# Side-chain swaps in a nanobody against an ABM domain-containing protein

Our target is a bacterial ABM domain-containing protein: MLIIEGWLHFAPGEIDKFAEAARIMVEATHQEEGCLHYSFARDMANPDILRIAERWTDDAALDAHLTSPHMAAFGAGLAQVERIGADIRLYNGDEVRRIM

Our starting nanobody, numbered sequentially along the chain: EVQLVESGGGLVQPGGSLRLSCAASGVTSSNYLMGWFRQAPGKGREFVATHVTYRDILRTNYADSVKGRFTISRDNAGNSVYLQMNSLRAEDTAVYYCLFGDLSDFGPFFIEAYWGQGTQVTVSS

In silico complex, binder last:
């Protein structure tokens, strides 16, 4: 299982320009085969930070996502807003157990 | 730095055809997308078509509104992308922008996008 987590830090006020594009991206991604989880959320401590959490069945599913038309549209939208930082990491792992 | 030059726009009647070209220079990545987005007056840029090279994936993608009417292609040298637009409609009227996105760093969340200046397509009787 592939796990992506991290954050994007937008310049002050820029994240609101991106909110609609982010919602469209999440909705389209939930329709993809091999998408186990896909979530964008605003950080409660810093409203200019977007938190990212994703789970994918395998490399093929993630590669299909990264080359999809909604990813291209999302990336083009992201390029139109000012960002000041990012930290996004990919892990390979499995669920040990569900806790809740 | 990647630079993009679009050409091939113009005025055409409904049902007509146009072919757009985009010449790219400064491309150094082997993982990238090239494609076309369009912007109608008072709207944001919308996806039209992309040609993607990523690892061993070679893929074309189309917006639903243009499927079966538009065809994206590249030359063998990989420095130009083309959009063949057939059966044009009034709603296809827009400025068409060429896009280059570098896919090398940690996937498309960080597409560094390079845009051309745009070429006007007008479909009117």
């Amino acid at each position: 299982m592939l796990i992506i987590e991290g954050w994007l830090h937008f310049a002050p006020g820029e994240i609101d320009k991106f909110a609609e594009a982010a919602r469209i991206m999440v909705e389209a991604t939930h329709q993809e085969e091999g998408c186990l989880h896909y979530s964008f959320a605003r950080d409660m401590a810093n409203p200019d930070i977007l938190r990212i959490a994703e789970r994918w069945t395998d490399d093929a599913a993630l590669d299909a996502h990264l080359t999809s038309p909604h990813m291209a549209a999302f990336g083009a939208g992201l390029a139109q807003v000012e960002r000041i930082g990012a930290d996004i990491r990919l892990y390979n792992g499995d669920e040990v157990r569900r806790i809740m | 730095e990647v630079q993009l030059v679009e050409s091939g726009g113009g005025l055409v009647q409904p049902g007509g055809s146009l072919r757009l070209s985009c010449a790219a220079s400064g491309v150094t990545s082997s993982n990238y997308l090239m494609g076309w987005f369009r912007q109608a007056p008072g709207k944001g840029r919308e996806f039209v078509a992309t040609h993607v090279t990523y690892r061993d994936i070679l893929r074309t993608n189309y917006a639903d509104s243009v499927k079966g009417r538009f065809t994206i292609s590249r030359d063998n040298a990989g420095n130009s992308v083309y959009l063949q637009m057939n059966s044009l409609r009034a709603e296809d009227t827009a400025v068409y922008y060429c896009l280059f996105g570098d896919l090398s760093d940690f996937g498309p969340f960080f597409i560094e996008a390079y845009w051309g200046q745009g070429t006007q397509v007008t479909v009117s009787s």

Every structure and outcome here is computed rather than measured, with each effect judged at the predicted interface.

## R59Y + P108V + F110I

On the matter of R59Y + P108V + F110I, predicted binding suffers relative to the parent, our best design so far. In the parent, the nanobody's R59 hydrogen-bonds to target T67, its P108 rests on target L66 and M71, and its F110 grazes target R83. The variant has no reliable pose, so we cannot tell which swap matters, and we keep the parent.

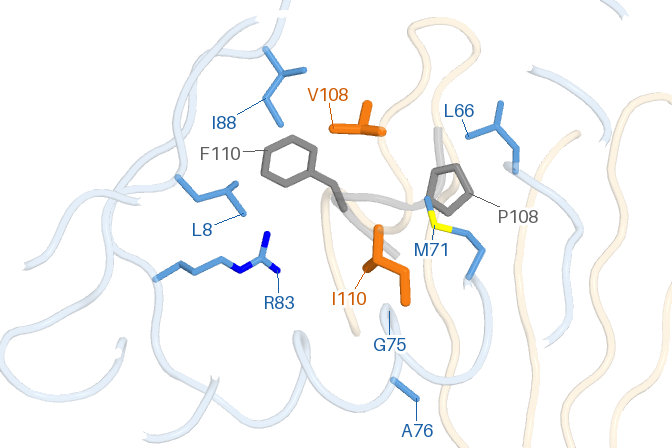
Here are F110I and P108V near target L66, M71 and R83, with old side chains gray, new ones orange and target residues blue. Throughout, dashed lines are the polar contacts of just the one model drawn; the text goes by what most predictions agree on, which may be fewer bonds.

## G107S

G107S is expected to leave binding as is. This CDR3 glycine only brushes target L66, and serine makes no lasting contact, so there seems little to gain or lose. The glycine stays.

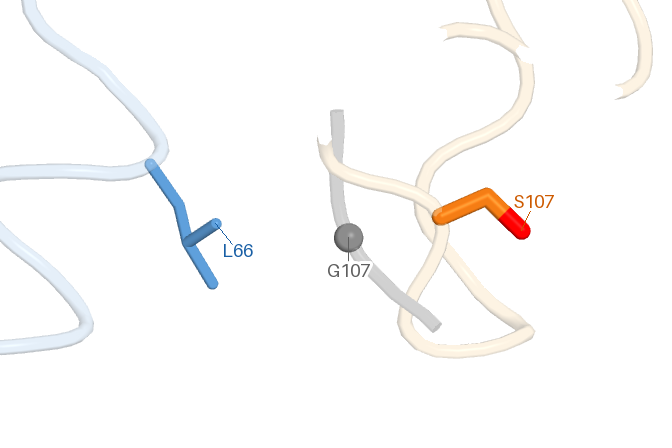
We see G107S beside target L66.

## Y54R + R55G + I57M

The Y54R + R55G + I57M variant is predicted to bind less strongly. These CDR2 residues face one target helix: Y54 lies against L66 and T67, R55 forms a salt bridge with D63, and I57 covers D63 and T67. Glycine cannot supply that bridge, a plausible cost, but we get no trustworthy pose to check. We drop all three.

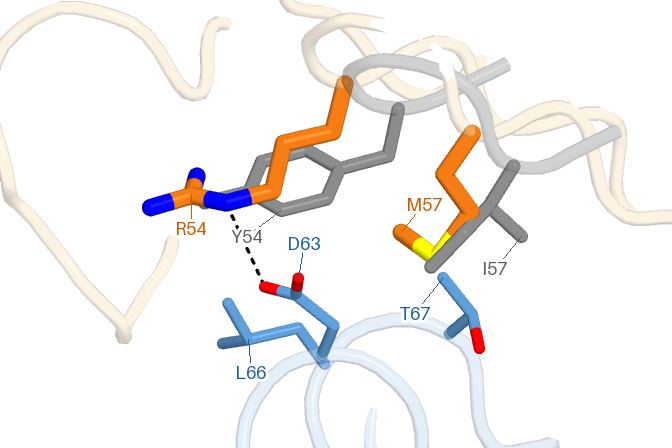
Y54R and I57M appear with target D63, L66 and T67.

## Y32N

Once Y32N is introduced, the predicted interaction is essentially unaltered. Neither side chain at this CDR1 position engages the target, which likely explains the indifference. The parent stands.

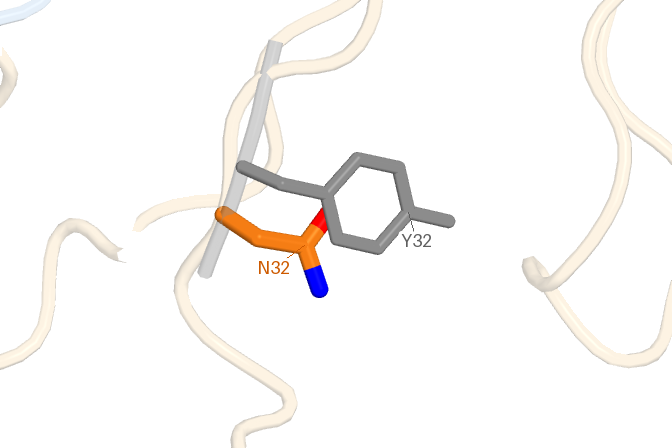
This is Y32N, with no target residue close enough to draw.

## L33D + F109W + F110Y + I111T

For L33D + F109W + F110Y + I111T, modelled binding is about the same. In CDR3, tryptophan keeps F109's hydrophobic partners, target I52, F74 and I88, and trades F40 for L78. Y110 meets target G75 and makes a backbone hydrogen bond to R83, while T111 stays unengaged. In CDR1, aspartate loosens leucine's hold on target A72. Gains and losses may cancel, and we keep the parent.

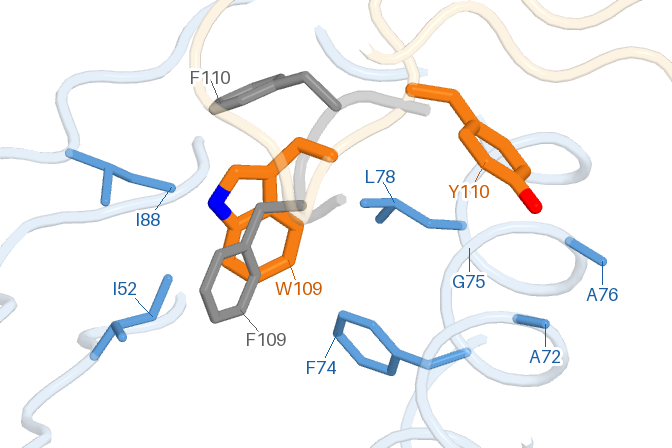
F109W and F110Y are shown with target I52, F74, G75, L78 and I88.

## G107T + F110P + A113R

G107T + F110P + A113R is expected to weaken binding. The original CDR3 residues only skim target L66, R83 and A79, respectively, so lost contacts explain little. Proline or branched threonine might distort the loop, but the pose is too uncertain to say. None is kept.

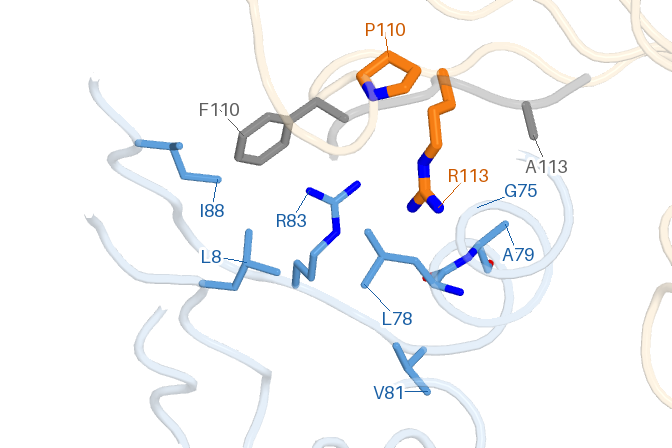
We see F110P and A113R near target L78, A79 and R83.

## I57R + R59L + F110T

The I57R + R59L + F110T variant is computed to bind less strongly. The nanobody's I57 and R59 both hold target T67, and leucine cannot reproduce the arginine's hydrogen bond. Threonine also removes a ring from the vicinity of target R83. With no dependable pose, these remain suspects only, and the parent stays.

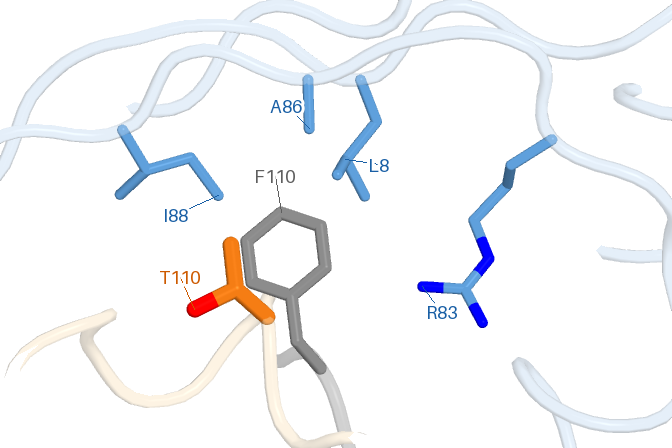
F110T appears with target L8, R83 and I88.

## T50D + Y54L + R55S + A113T

Once T50D + Y54L + R55S + A113T is introduced, the predicted interaction weakens. The nanobody's T50 and A113 are peripheral, near target A72 and A79. Y54L removes the ring against target L66 and T67, and R55S removes the charge paired with D63. Those look costlier, though the variant cannot be placed with confidence. We leave it behind.

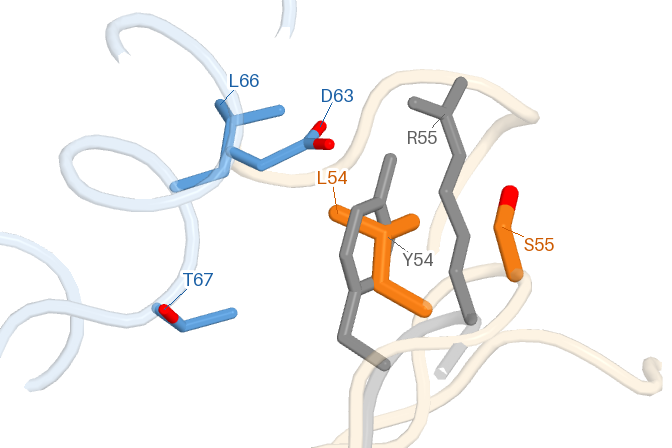
Here are Y54L and R55S by target D63, L66 and T67.

## R55I + R59L + F109L

On the matter of R55I + R59L + F109L, predicted binding suffers badly. The two CDR2 swaps remove the polar groups that bond to target D63 and T67. The third shrinks the side chain nestled among target F40, I52, F74 and I88. No credible pose emerges, perhaps because three anchors change together. The parent remains.

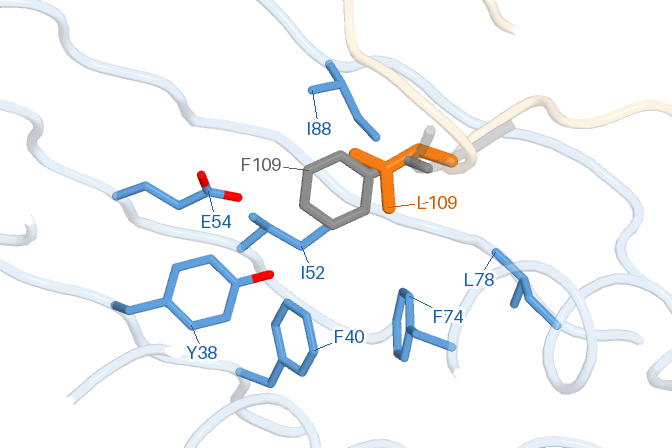
F109L is shown among target F40, I52, F74 and I88.

## L33V + I57L + I111Y

L33V + I57L + I111Y is expected to leave binding roughly as is. Y111 hydrogen-bonds to the backbone of target A72 and A76, where isoleucine made no contact, and L57 keeps target D63 and T67. But V33 lets go of target A72, and as the pose shifts, the nanobody's F109 loses target I52 and F74 while gaining I4. The new bonds apparently only offset the losses, so we keep the parent.

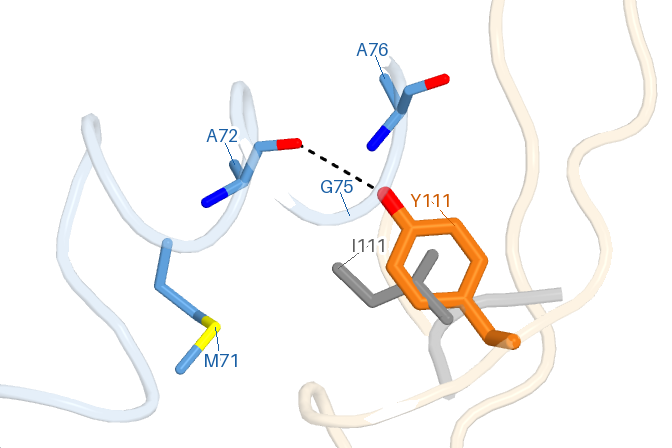
We see I111Y with target A72, G75 and A76.

## L33P + D56T + G107S + I111L

The L33P + D56T + G107S + I111L variant is predicted to bind far less strongly. Of the original residues, only L33 has a firm contact, with target A72. G107S made little difference alone, and proline might strain the backbone at CDR1, but without a reliable pose that is conjecture. We discard the set.

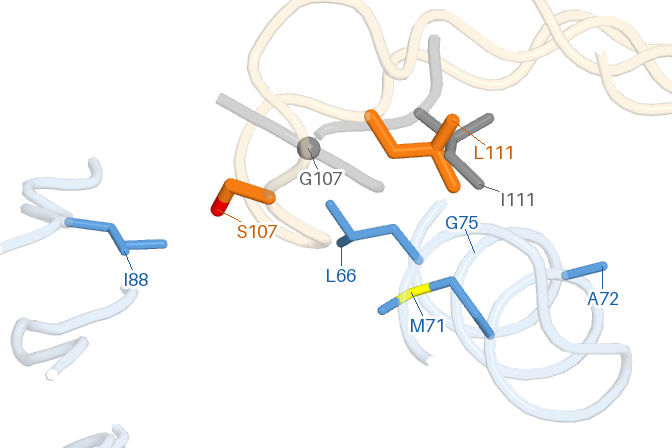
I111L and G107S appear near target L66, M71 and G75.

## Y54H

Once Y54H is introduced, the predicted interaction weakens. Tyrosine in CDR2 spans target L66 and T67, whereas histidine reaches only L66. Since this swap comes alone, we can reasonably infer that the larger ring covers the helix better. Tyrosine stays.

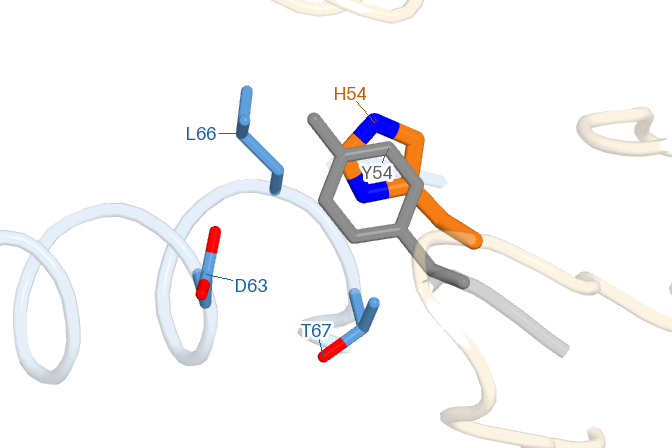
Here is Y54H beside target D63, L66 and T67.

## R59K + F106R + I111L

With R59K + F106R + I111L, predicted binding improves. In CDR3, F106 had no lasting partner, but arginine forms salt bridges with target D59 and D63 and lies along L66. L111, also newly engaged, meets target L8 and R83. In CDR2, K59 rests on target T67 and hydrogen-bonds to its backbone.

The pose shifts too: framework F47 gains target A72 and A73, while the nanobody's Y54 loses target L66 and its F109 loses target I52. A positive charge at an acidic patch is an appealing explanation, though no swap is isolated. This variant becomes the parent.

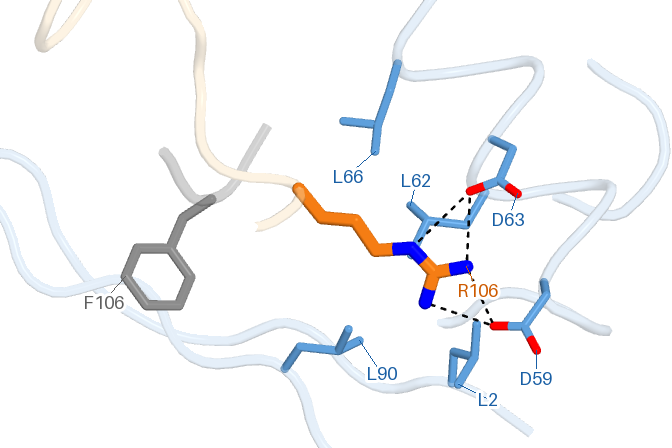
F106R is shown with target D59, D63, L66 and L90.

## V52R + I57K + L111I

V52R + I57K + L111I is expected to weaken binding sharply. Long, charged side chains replace the compact CDR2 residues against target T67 and D63, and position 111 gives up the leucine that meets target L8 and R83. Crowding at CDR2 is possible, but the pose is unresolved. We keep the parent.

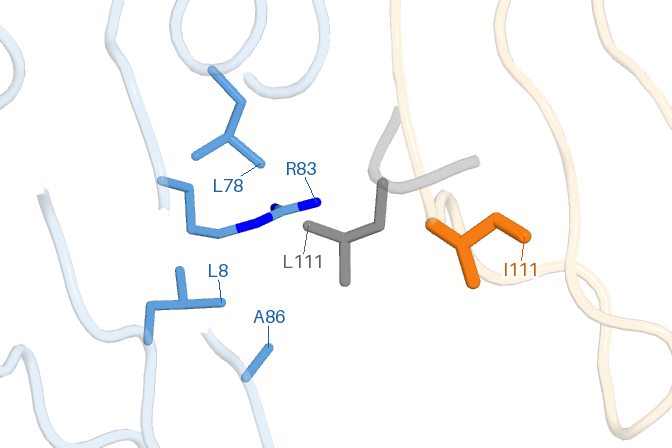
We see L111I near target L8, L78 and R83.

## T53S + D105N + G107S

The T53S + D105N + G107S variant is computed to bind more strongly. S53 and N105 stay clear of the target, and S107 just grazes its L66. The action is next door: the nanobody's P108 settles onto target L66 and M71, and its R106 trades contact with L66 for a hydrogen bond to the backbone of target D59. We may be seeing an indirect effect on CDR3's shape. All three carry forward.

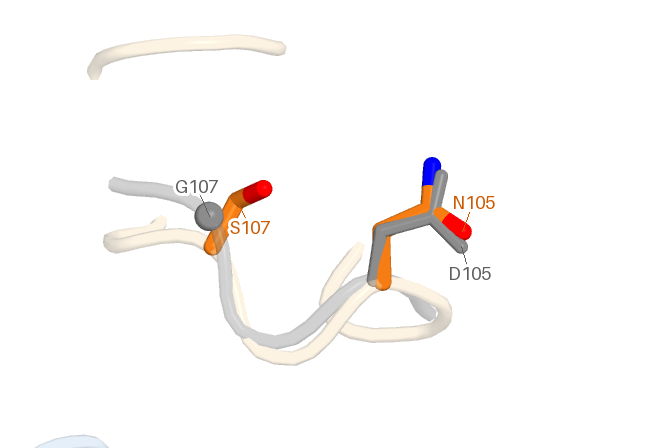
Here are G107S and D105N, with no target residue near enough to draw.

## V52N + K59S + F109V

Once V52N + K59S + F109V is introduced, the predicted interaction weakens greatly. N52 adds a hydrogen bond to the backbone of target T67, but S59 loses all of lysine's contacts with that residue. F109, which in the parent covers target M71, A72 and G75, becomes a valine touching only M71. The shorter side chains seem to surrender more than asparagine adds, and the parent stays.

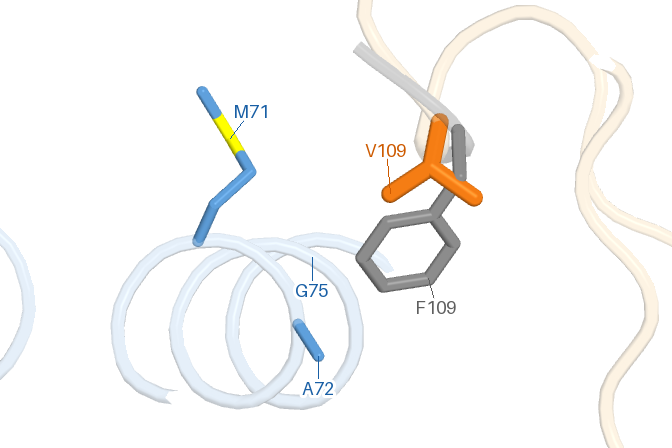
F109V appears against target M71, A72 and G75.

## K59L

On the matter of K59L alone, predicted binding suffers severely. The nanobody's lysine hydrogen-bonds to both the side chain and the backbone of target T67, while leucine scarcely reaches it. The nanobody's I57 also loses target T67, and its F109 loses G75. This position appears to need a long hydrogen-bond donor, which fits the earlier variants with leucine, serine or the bulky tyrosine here. We keep lysine.

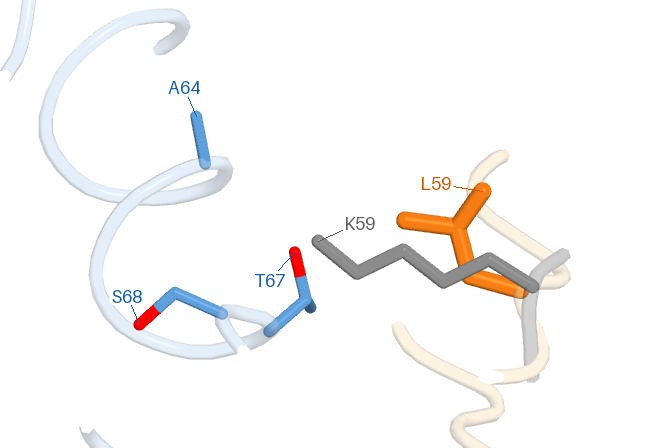
We see K59L beside target A64, T67 and S68.

## L103M

L103M is expected to improve binding. This CDR3 leucine has no stable contact, but the longer, flexible methionine reaches target L66. That hydrophobic contact seems to outweigh two losses: one of the nanobody's K59 hydrogen bonds to target T67, and its P108 contact with target M71. Methionine joins the parent.

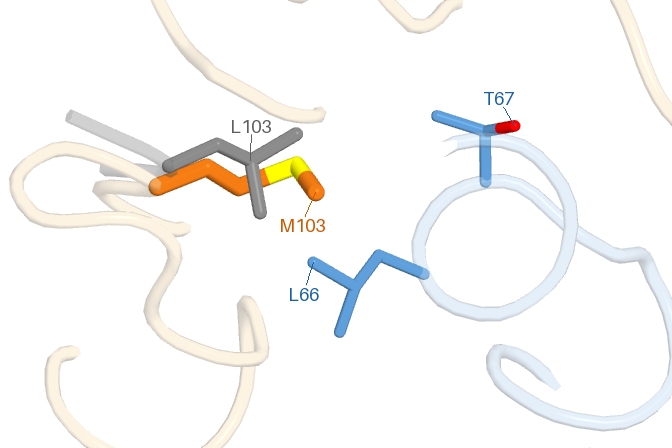
L103M is shown with target L66 and T67.

## N31E + L33V + D56K + L58D

The N31E + L33V + D56K + L58D variant is predicted to bind more strongly. None of these CDR1 and CDR2 positions holds the target, before or after. The nanobody's P108 regains target M71, but the contacts do not explain how the swaps help. We keep all four.

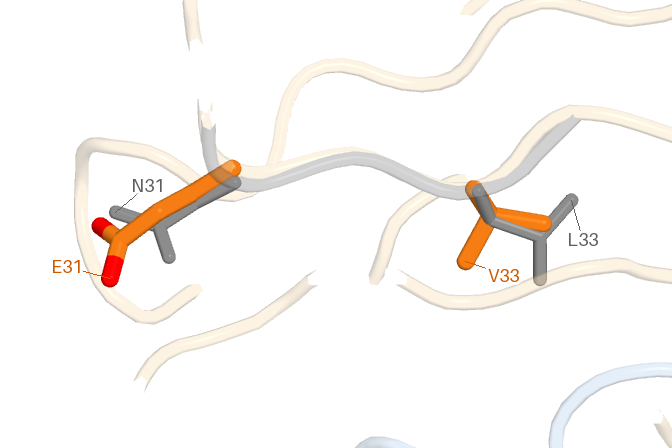
Here are N31E and L33V, with no target residue within drawing range.

## What this target wants from a binder

That last variant is our best overall, with a confidently modelled interface and far better predicted binding than the start: EVQLVESGGGLVQPGGSLRLSCAASGVTSSEYVMGWFRQAPGKGREFVATHVSYRKIDKTNYADSVKGRFTISRDNAGNSVYLQMNSLRAEDTAVYYCLFGDMSNRSPFFLEAYWGQGTQVTVSS

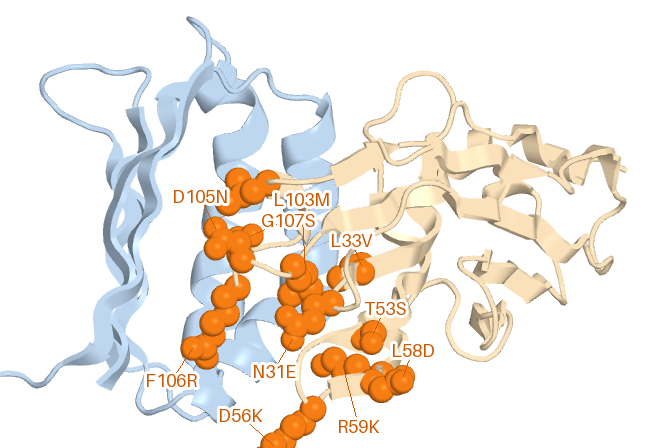
The whole final complex has the target in pale blue, the binder in pale orange and the side chains changed from the start as orange spheres.

The predictions favor positive charge facing target D59 and D63: the nanobody's R106 bridges both, and its R55 bridges D63. Around target T67, they favor a long donor such as lysine at nanobody position 59, supported by N61, compact V52 and I57, and tyrosine at 54.

Along the target's hydrophobic surface, they favor nonpolar CDR3 side chains. M103 and P108 meet target L66, while P108, F109 and F110 gather around target M71, with F110 extending to F74 and L78. L111 adds a backbone hydrogen bond to target R83. Framework F37, F47 and W115 cover the target's alanine-rich helix.

The clearest swaps to avoid, each tested alone, are leucine at nanobody position 59 and histidine at 54. The predictions also disfavor variants that remove the charge at 55, put charge at 52 or 57, or shrink the ring at 109 or 110, though those swaps only ever come in combination.